Engineer: The target is a GNAT family acetyltransferase from Streptomycetaceae, and the binder is a 91-residue minibinder.

Target: MSDSSPTPEPRISVLPHPAEAERISVCIDGREVGHLLLYYMTNDQHSEPCTFCEDWFVEEQYRKQGIGELLAREAIRKSREHGCYKVIANSRFGRDHVHRLLEACGYTKHGYEFRVDAGPAAP

Starting design: MLRLESEDSFVFNGPDTAAVILRFRGPDGRRERLIIIRNLRDGPASDEELREILRRSLEAVGLLEAATDADLDEYVAAVRREIERVRAALS

The predicted pose of the binder on its target:
């Protein structure tokens, strides 16, 4: 009788992990002219959450009127109120005006973002 | 029910413009921030004008259905107070 039980292989478990989000909206004359989503994330290495900024939007005709700076500063203010230890904002290479805006608000360049596209389903 | 938890204001982008922040708690317990930009050179707005701006702003961000007419009256009063605080700070 041979025992063909295999050597135990590593198991992969995928478990949900909670996150909260908050939307900041800016309106002029009853029209939304910009918004930002803040995702508050936790991990096992810190007792405090961190903020990830997503879905930055400022209408083209309102750009250069300080709406982006307002959103970037409010992200810091809200993150501080939420007890977060850091705020992460990403910007593509070549977007120098966005980089200057973020640095003027107190953000610093910290590392590279890496991206892989996860769709589409069709080859 | 859309509950106003706090409000704030500051001078935005020069001496003629106020930013008013309304911090809401929505019916699902989520927190929302609505920032309304107002040019102070437009002069005093009537309560009806502010109410319409607020109604449209809340509709634009998906919060209007959670607010009653009495809630809107409360929000108008809060926005007016904050605009006057900004005016006073500039004088």
């Amino acid at each position: 009788m041979s025992d063909s039980s295999p050597t135990p292989e590593p198991r992969i478990s995928v478990l949900p992990h909670p996150a909260e989000a908050e939307r900041i909206s800016v309106c002029i004359d009853g029209r939304e002219v910009g918004h930002l989503l803040l995702y508050y994330m936790t991990n096992d290495q810190h007792s405090e959450p961190c903020t990830f900024c997503e879905d930055w939007f400022v209408e083209e005709q309102y750009r250069k009127q300080g709406i982006g700076e307002l959103l970037a500063r409010e992200a810091i203010r809200k993150s501080r109120e939420h007890g977060c230890y850091k705020v992460i904002a990403n910007s593509r290479f070549g977007r120098d005006h966005v980089h200057r805006l973020l640095e003027a608000c107190g953000y610093t360049k910290h590392g590279y973002e890496f991206r892989v596209d996860a769709g589409p389903a069709a080859p | 029910m859309l509950r106003l938890e706090s409000e704030d204001s500051f001078v935005f982008n020069g001496p003629d413009t106020a930013a008013v922040i309304l911090r809401f708690r929505g019916p699902d317990g989520r927190r929302e921030r609505l920032i309304i930009i107002r040019n102070l050179r437009d002069g005093p707005a009537s309560d009806e004008e502010l109410r319409e701006i607020l109604r449209r702003s809340l509709e634009a961000v998906g919060l209007l259905e959670a607010a009653t007419d009495a809630d809107l009256d409360e929000y108008v009063a809060a926005v007016r107070r904050e605009i006057e605080r900004v005016r006073a700070a500039l004088s």

How does the binder sit?

Analyst: Every structure and outcome here is computed, so any verdict on binding is a prediction. The binder's third strand pairs with a target strand, with R33, I35 and I37 making backbone hydrogen bonds to target R23, S25 and C27. Binder F10 and F12 rest on the target helix around L70, and the binder's first helix covers target C27 through E32. The starting design is our reference until a mutation beats it.

Engineer: What does A60S, in that first helix, do?

Analyst: It comes out ahead in the prediction. Alanine only grazes target G30 and E32, whereas serine rests against target R31 and hydrogen bonds to the backbone of target E32. The hydroxyl probably supplies a polar anchor with little added bulk. S60 joins the reference.

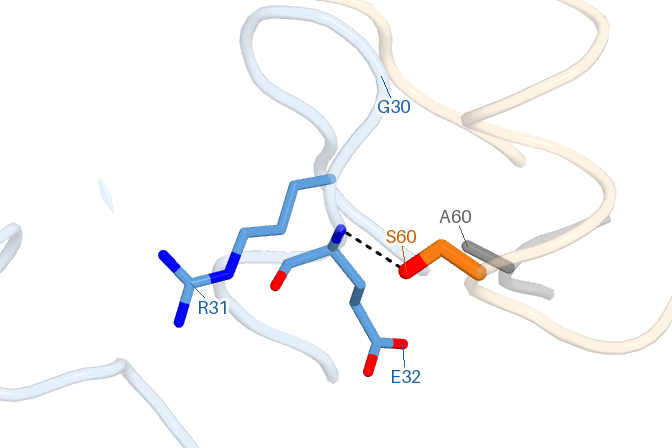
A60S beside target G30, R31 and E32, with the old side chain gray, the new one orange and target residues blue. Each close-up shows one of several predicted models, with close polar atoms joined by dashes; the text follows the consensus of the predictions, so the two can differ.

Engineer: And R33H, on the pairing strand?

Analyst: The prediction puts it ahead too. Arginine forms salt bridges with target E22, E74 and E81 but lies near the positive K78. Histidine gives up those bridges, hydrogen bonds to E22 and keeps the strand pairing. Binder R31 also trades its proximity to target K78 for a bridge to E22. Less crowding of positive charges may explain the gain, and H33 is kept.

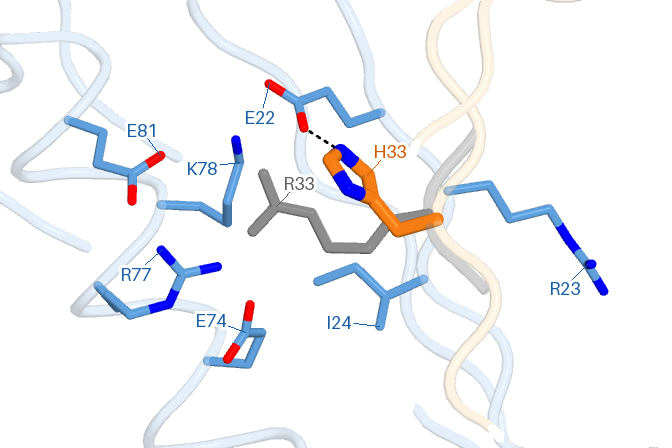
R33H among target E22, R23, I24, E74, R77, K78 and E81.

Engineer: What about the binder's R31K, on the same strand?

Analyst: That comes out ahead and enters the reference. Lysine keeps the packing on target E22 and the backbone bond to target R23, but loses arginine's salt bridges to E20 and E22. The contacts don't explain the predicted gain.

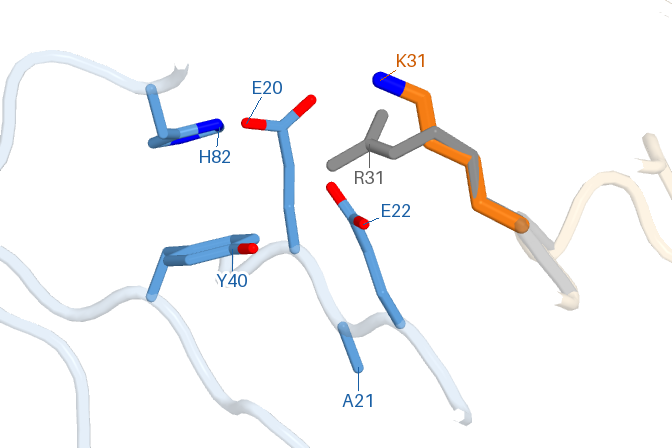
Binder R31K near target E20, A21 and E22.

Engineer: And next door, the binder's E32H?

Analyst: It falls far behind in the prediction. Both side chains merely brush target R23, though binder V61 loses its contact with target S25. An acid may suit the nearby arginine better than a mostly neutral ring does. The reference keeps its glutamate.

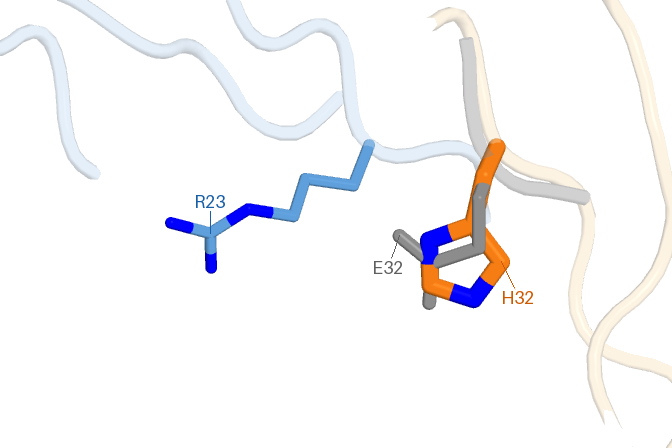
Binder E32H beside target R23.

Engineer: How does V61I fare in the first helix?

Analyst: The prediction is about level, so valine stays. Both residues lie against target S25 and E32, and the extra carbon finds no new partner.

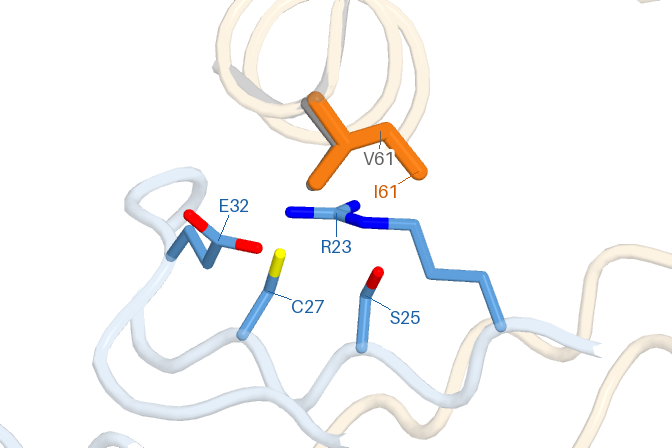
V61I near target R23, S25, C27 and E32.

Engineer: The next step combines F10M/F12W/E32A.

Analyst: Together they come out far behind and are dropped. M10, in the first strand, still touches target L70, and W12, in a loop, still covers G66, I67 and L70. Binder A32 grazes target R23 much as the glutamate does. Elsewhere, binder K31 loses its backbone bond to that arginine and sits near target K78, while V61 leaves target S25. Removing the acid may matter again, but the three mutations can't be separated.

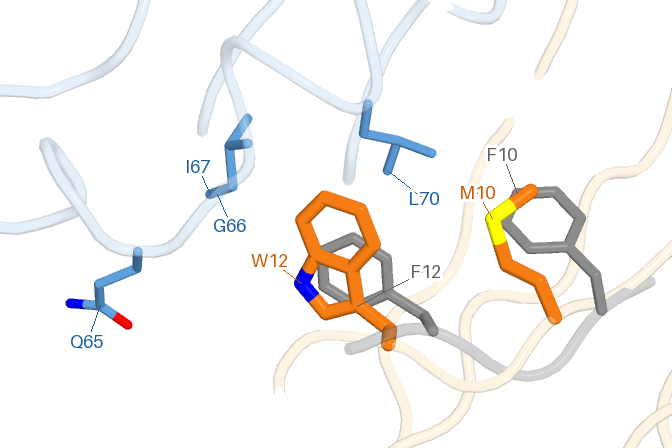
F12W and F10M by target Q65, G66, I67 and L70.

Engineer: Back at position 61, what about V61K?

Analyst: It is far behind in the prediction, with no reliable bound arrangement to inspect. Valine and isoleucine both fit against target S25 and E32, so a long, charged side chain probably suits this spot poorly. Valine remains.

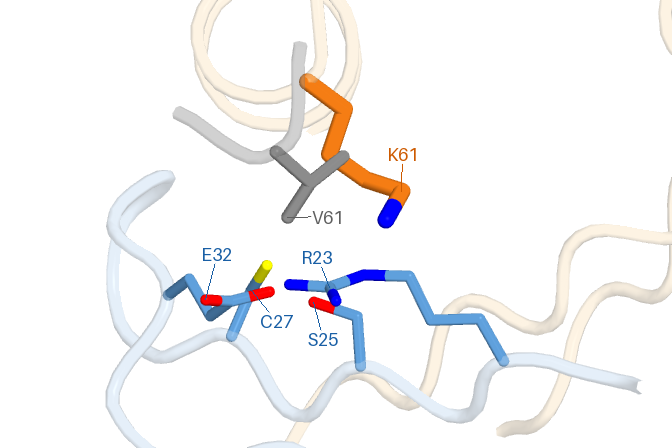
V61K near target R23, S25, C27 and E32.

Engineer: And N39D, farther along the pairing strand?

Analyst: It comes out roughly even and isn't adopted. Neither residue holds a lasting contact with the target, so the new charge has no evident partner.

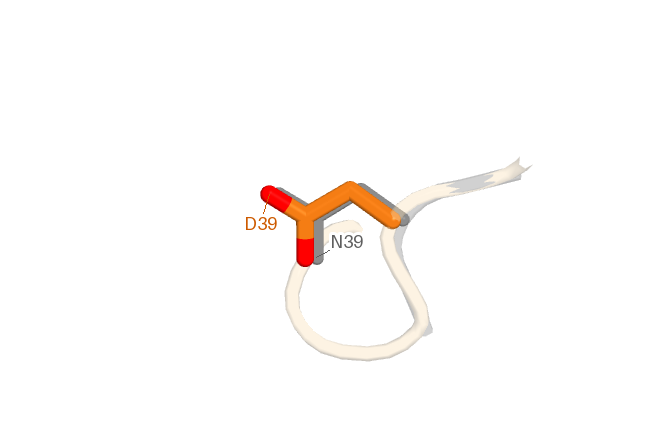
N39D, with no target residue close enough to draw.

Engineer: What does A77E do in the binder's second helix?

Analyst: The prediction hardly moves. Alanine and glutamate alike lack a consistent target contact, and the reference stays as it is.

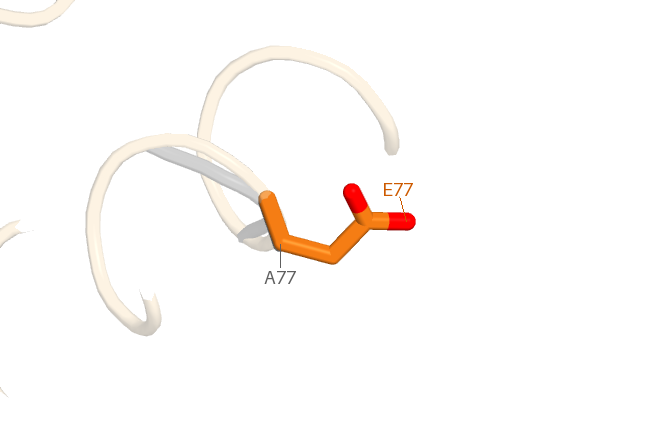
A77E, with no target residue within drawing range.

Engineer: How about L34S, in the middle of the pairing strand?

Analyst: Serine lands far behind, and the complex can't be placed with confidence. Leucine lies against target C27, and a small polar residue would likely give up that hydrophobic cover, perhaps loosening the binder's own packing too. Leucine stays.

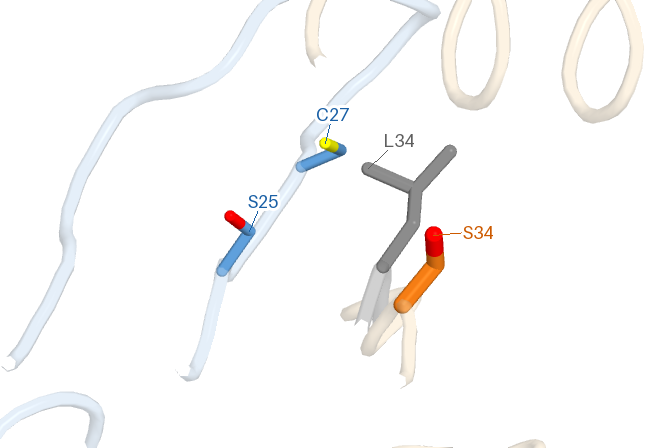
L34S beside target S25 and C27.

Engineer: What if the binder's charge is reversed with K31E?

Analyst: That comes out far behind in the prediction. Glutamate gains a salt bridge to target K78, but it presses against the like-charged E22 and loses the backbone bond to target R23. Those costs seem to outweigh the new bridge, so lysine is retained.

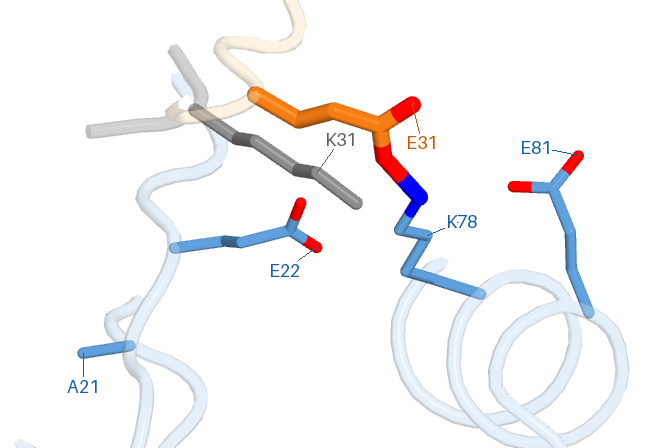
K31E among target A21, E22, K78 and E81.

Engineer: And I36K, on the same strand?

Analyst: The prediction leaves it far behind, without a dependable binding geometry. Isoleucine only skims target C27, so lost contact explains little. It may instead support the strand through hydrophobic packing that lysine can't supply. I36 remains.

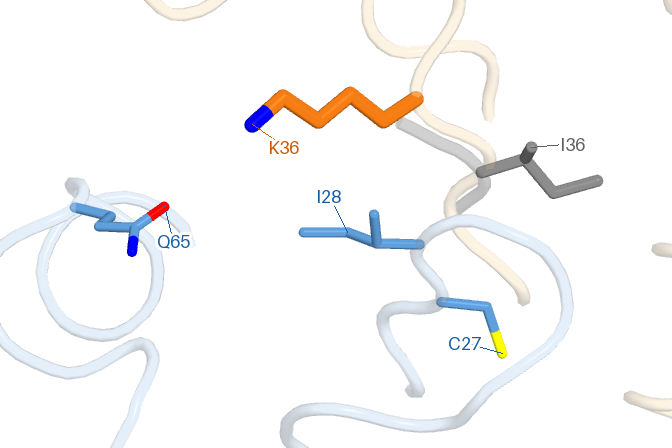
I36K laid onto the earlier design's pose, near target C27, I28 and Q65.

Engineer: What happens with E32H/H33R/I36L together?

Analyst: The trio comes out far behind and is discarded. Binder R33 regains bridges to target E22, E74 and E81, while lying near R77 and K78. Binder H32 brushes target E22 and R23, and L36, like isoleucine, skims C27. Binder R23 also switches its bridge from target E74 to E81. E32H is a large setback alone, so it could account for this, but the other two aren't isolated.

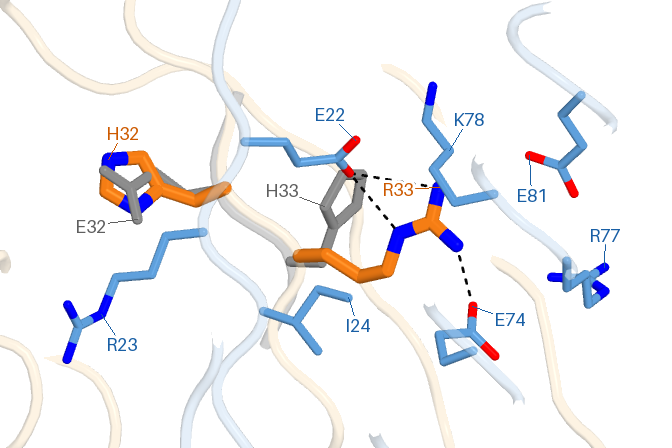
Binder H33R and E32H near target E22, R23, I24, E74, R77, K78 and E81.

Engineer: What about R23K, in the binder's second strand?

Analyst: It comes out behind in the prediction and isn't kept. Arginine bridges to target E74, whereas lysine bridges to E81, and both sit near the positive R77 and K78. Lysine may be getting a less useful partner without escaping the repulsion.

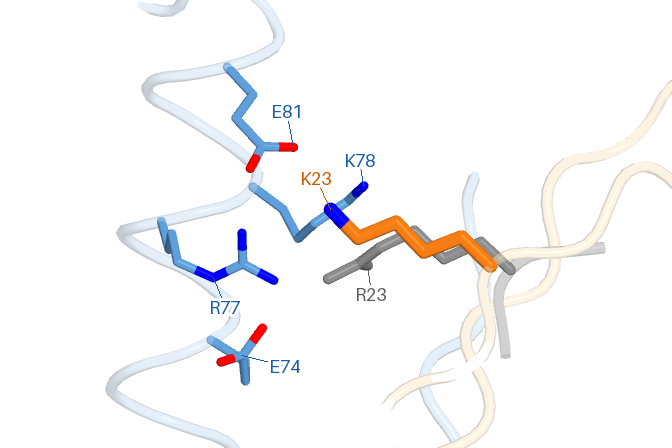
Binder R23K facing target E74, R77, K78 and E81.

Engineer: And the binder combination R23D/H33R/R56G?

Analyst: This step comes out ahead and becomes the reference. Binder D23 has no persistent target contact, so both the E74 bridge and the like-charge encounter with R77 and K78 disappear. R33 now bridges to target E74 and E81, though it is itself near that positive pair. In the first helix, G56 loses arginine's hydrogen bond to the target D29 backbone and only grazes G30. Binder E32 gains a hydrogen bond to target S25, and V61 loses its contact there.

Arginine at 33 may work better without a second positive residue competing for the same acids, but no single mutation can take the credit.

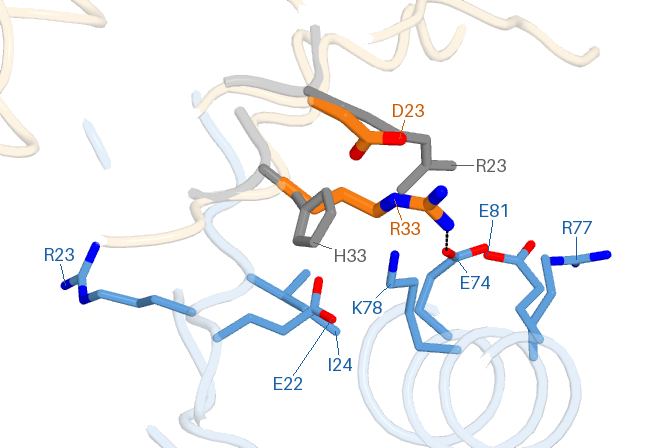
Binder H33R and R23D near target E22, R23, I24, E74, R77, K78 and E81.

Engineer: From there, what does G56F do?

Analyst: It drops far behind in the prediction. The ring makes fuller contact with target G30, but binder E32 loses its salt bridge to target R23 and its hydrogen bond to S25, and S60 comes away from target R31. A rigid ring may shift the helix in a way that glycine or flexible arginine does not. Glycine stays.

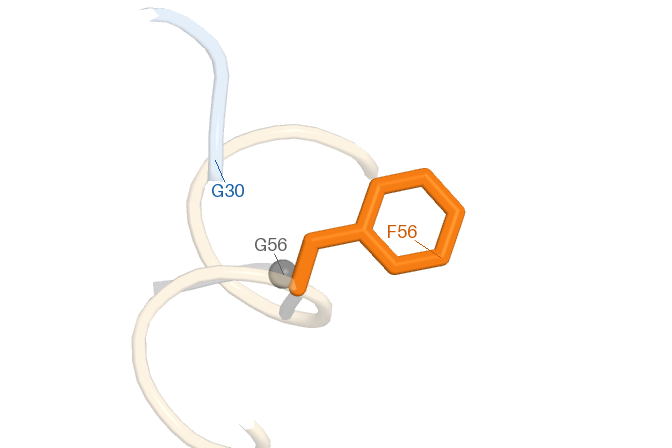
G56F beside target G30.

Engineer: Which design is best overall?

Analyst: The one carrying R23D/R31K/R56G/A60S, with position 33 back at its original arginine. It comes out far ahead of the start, and its interface is modelled with confidence.

Final design: MLRLESEDSFVFNGPDTAAVILDFRGPDGRKERLIIIRNLRDGPASDEELREILRGSLESVGLLEAATDADLDEYVAAVRREIERVRAALS

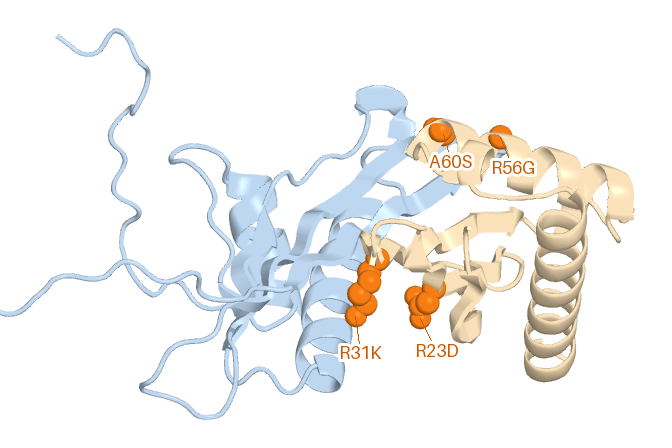
The whole final complex, with the target pale blue, the binder pale orange and side chains that differ from the start as orange spheres.

Engineer: So what does this target want from a binder?

Analyst: The predictions favor a strand paired along target R23 to C27 through binder positions 31, 33, 35 and 37. Hydrophobic side chains accompany it: L34 on target C27, I35 and I37 around V26, and F10 and F12 on L70, with I36 possibly supporting the strand.

Among the polar positions, they favor lysine at 31 beside target E22, and glutamate at 32 facing target R23 and S25. Position 33 can reach target E74 and E81 with arginine, though its apparent advantage comes only alongside D23 and G56. On the helix, they favor serine at 60 against the target backbone and valine or isoleucine at 61.

They argue against an acid at 31, losing the acid at 32, serine at 34, lysine at 36 or 61, and phenylalanine at 56. Crowding positive charges near target R77 and K78 also looks unhelpful.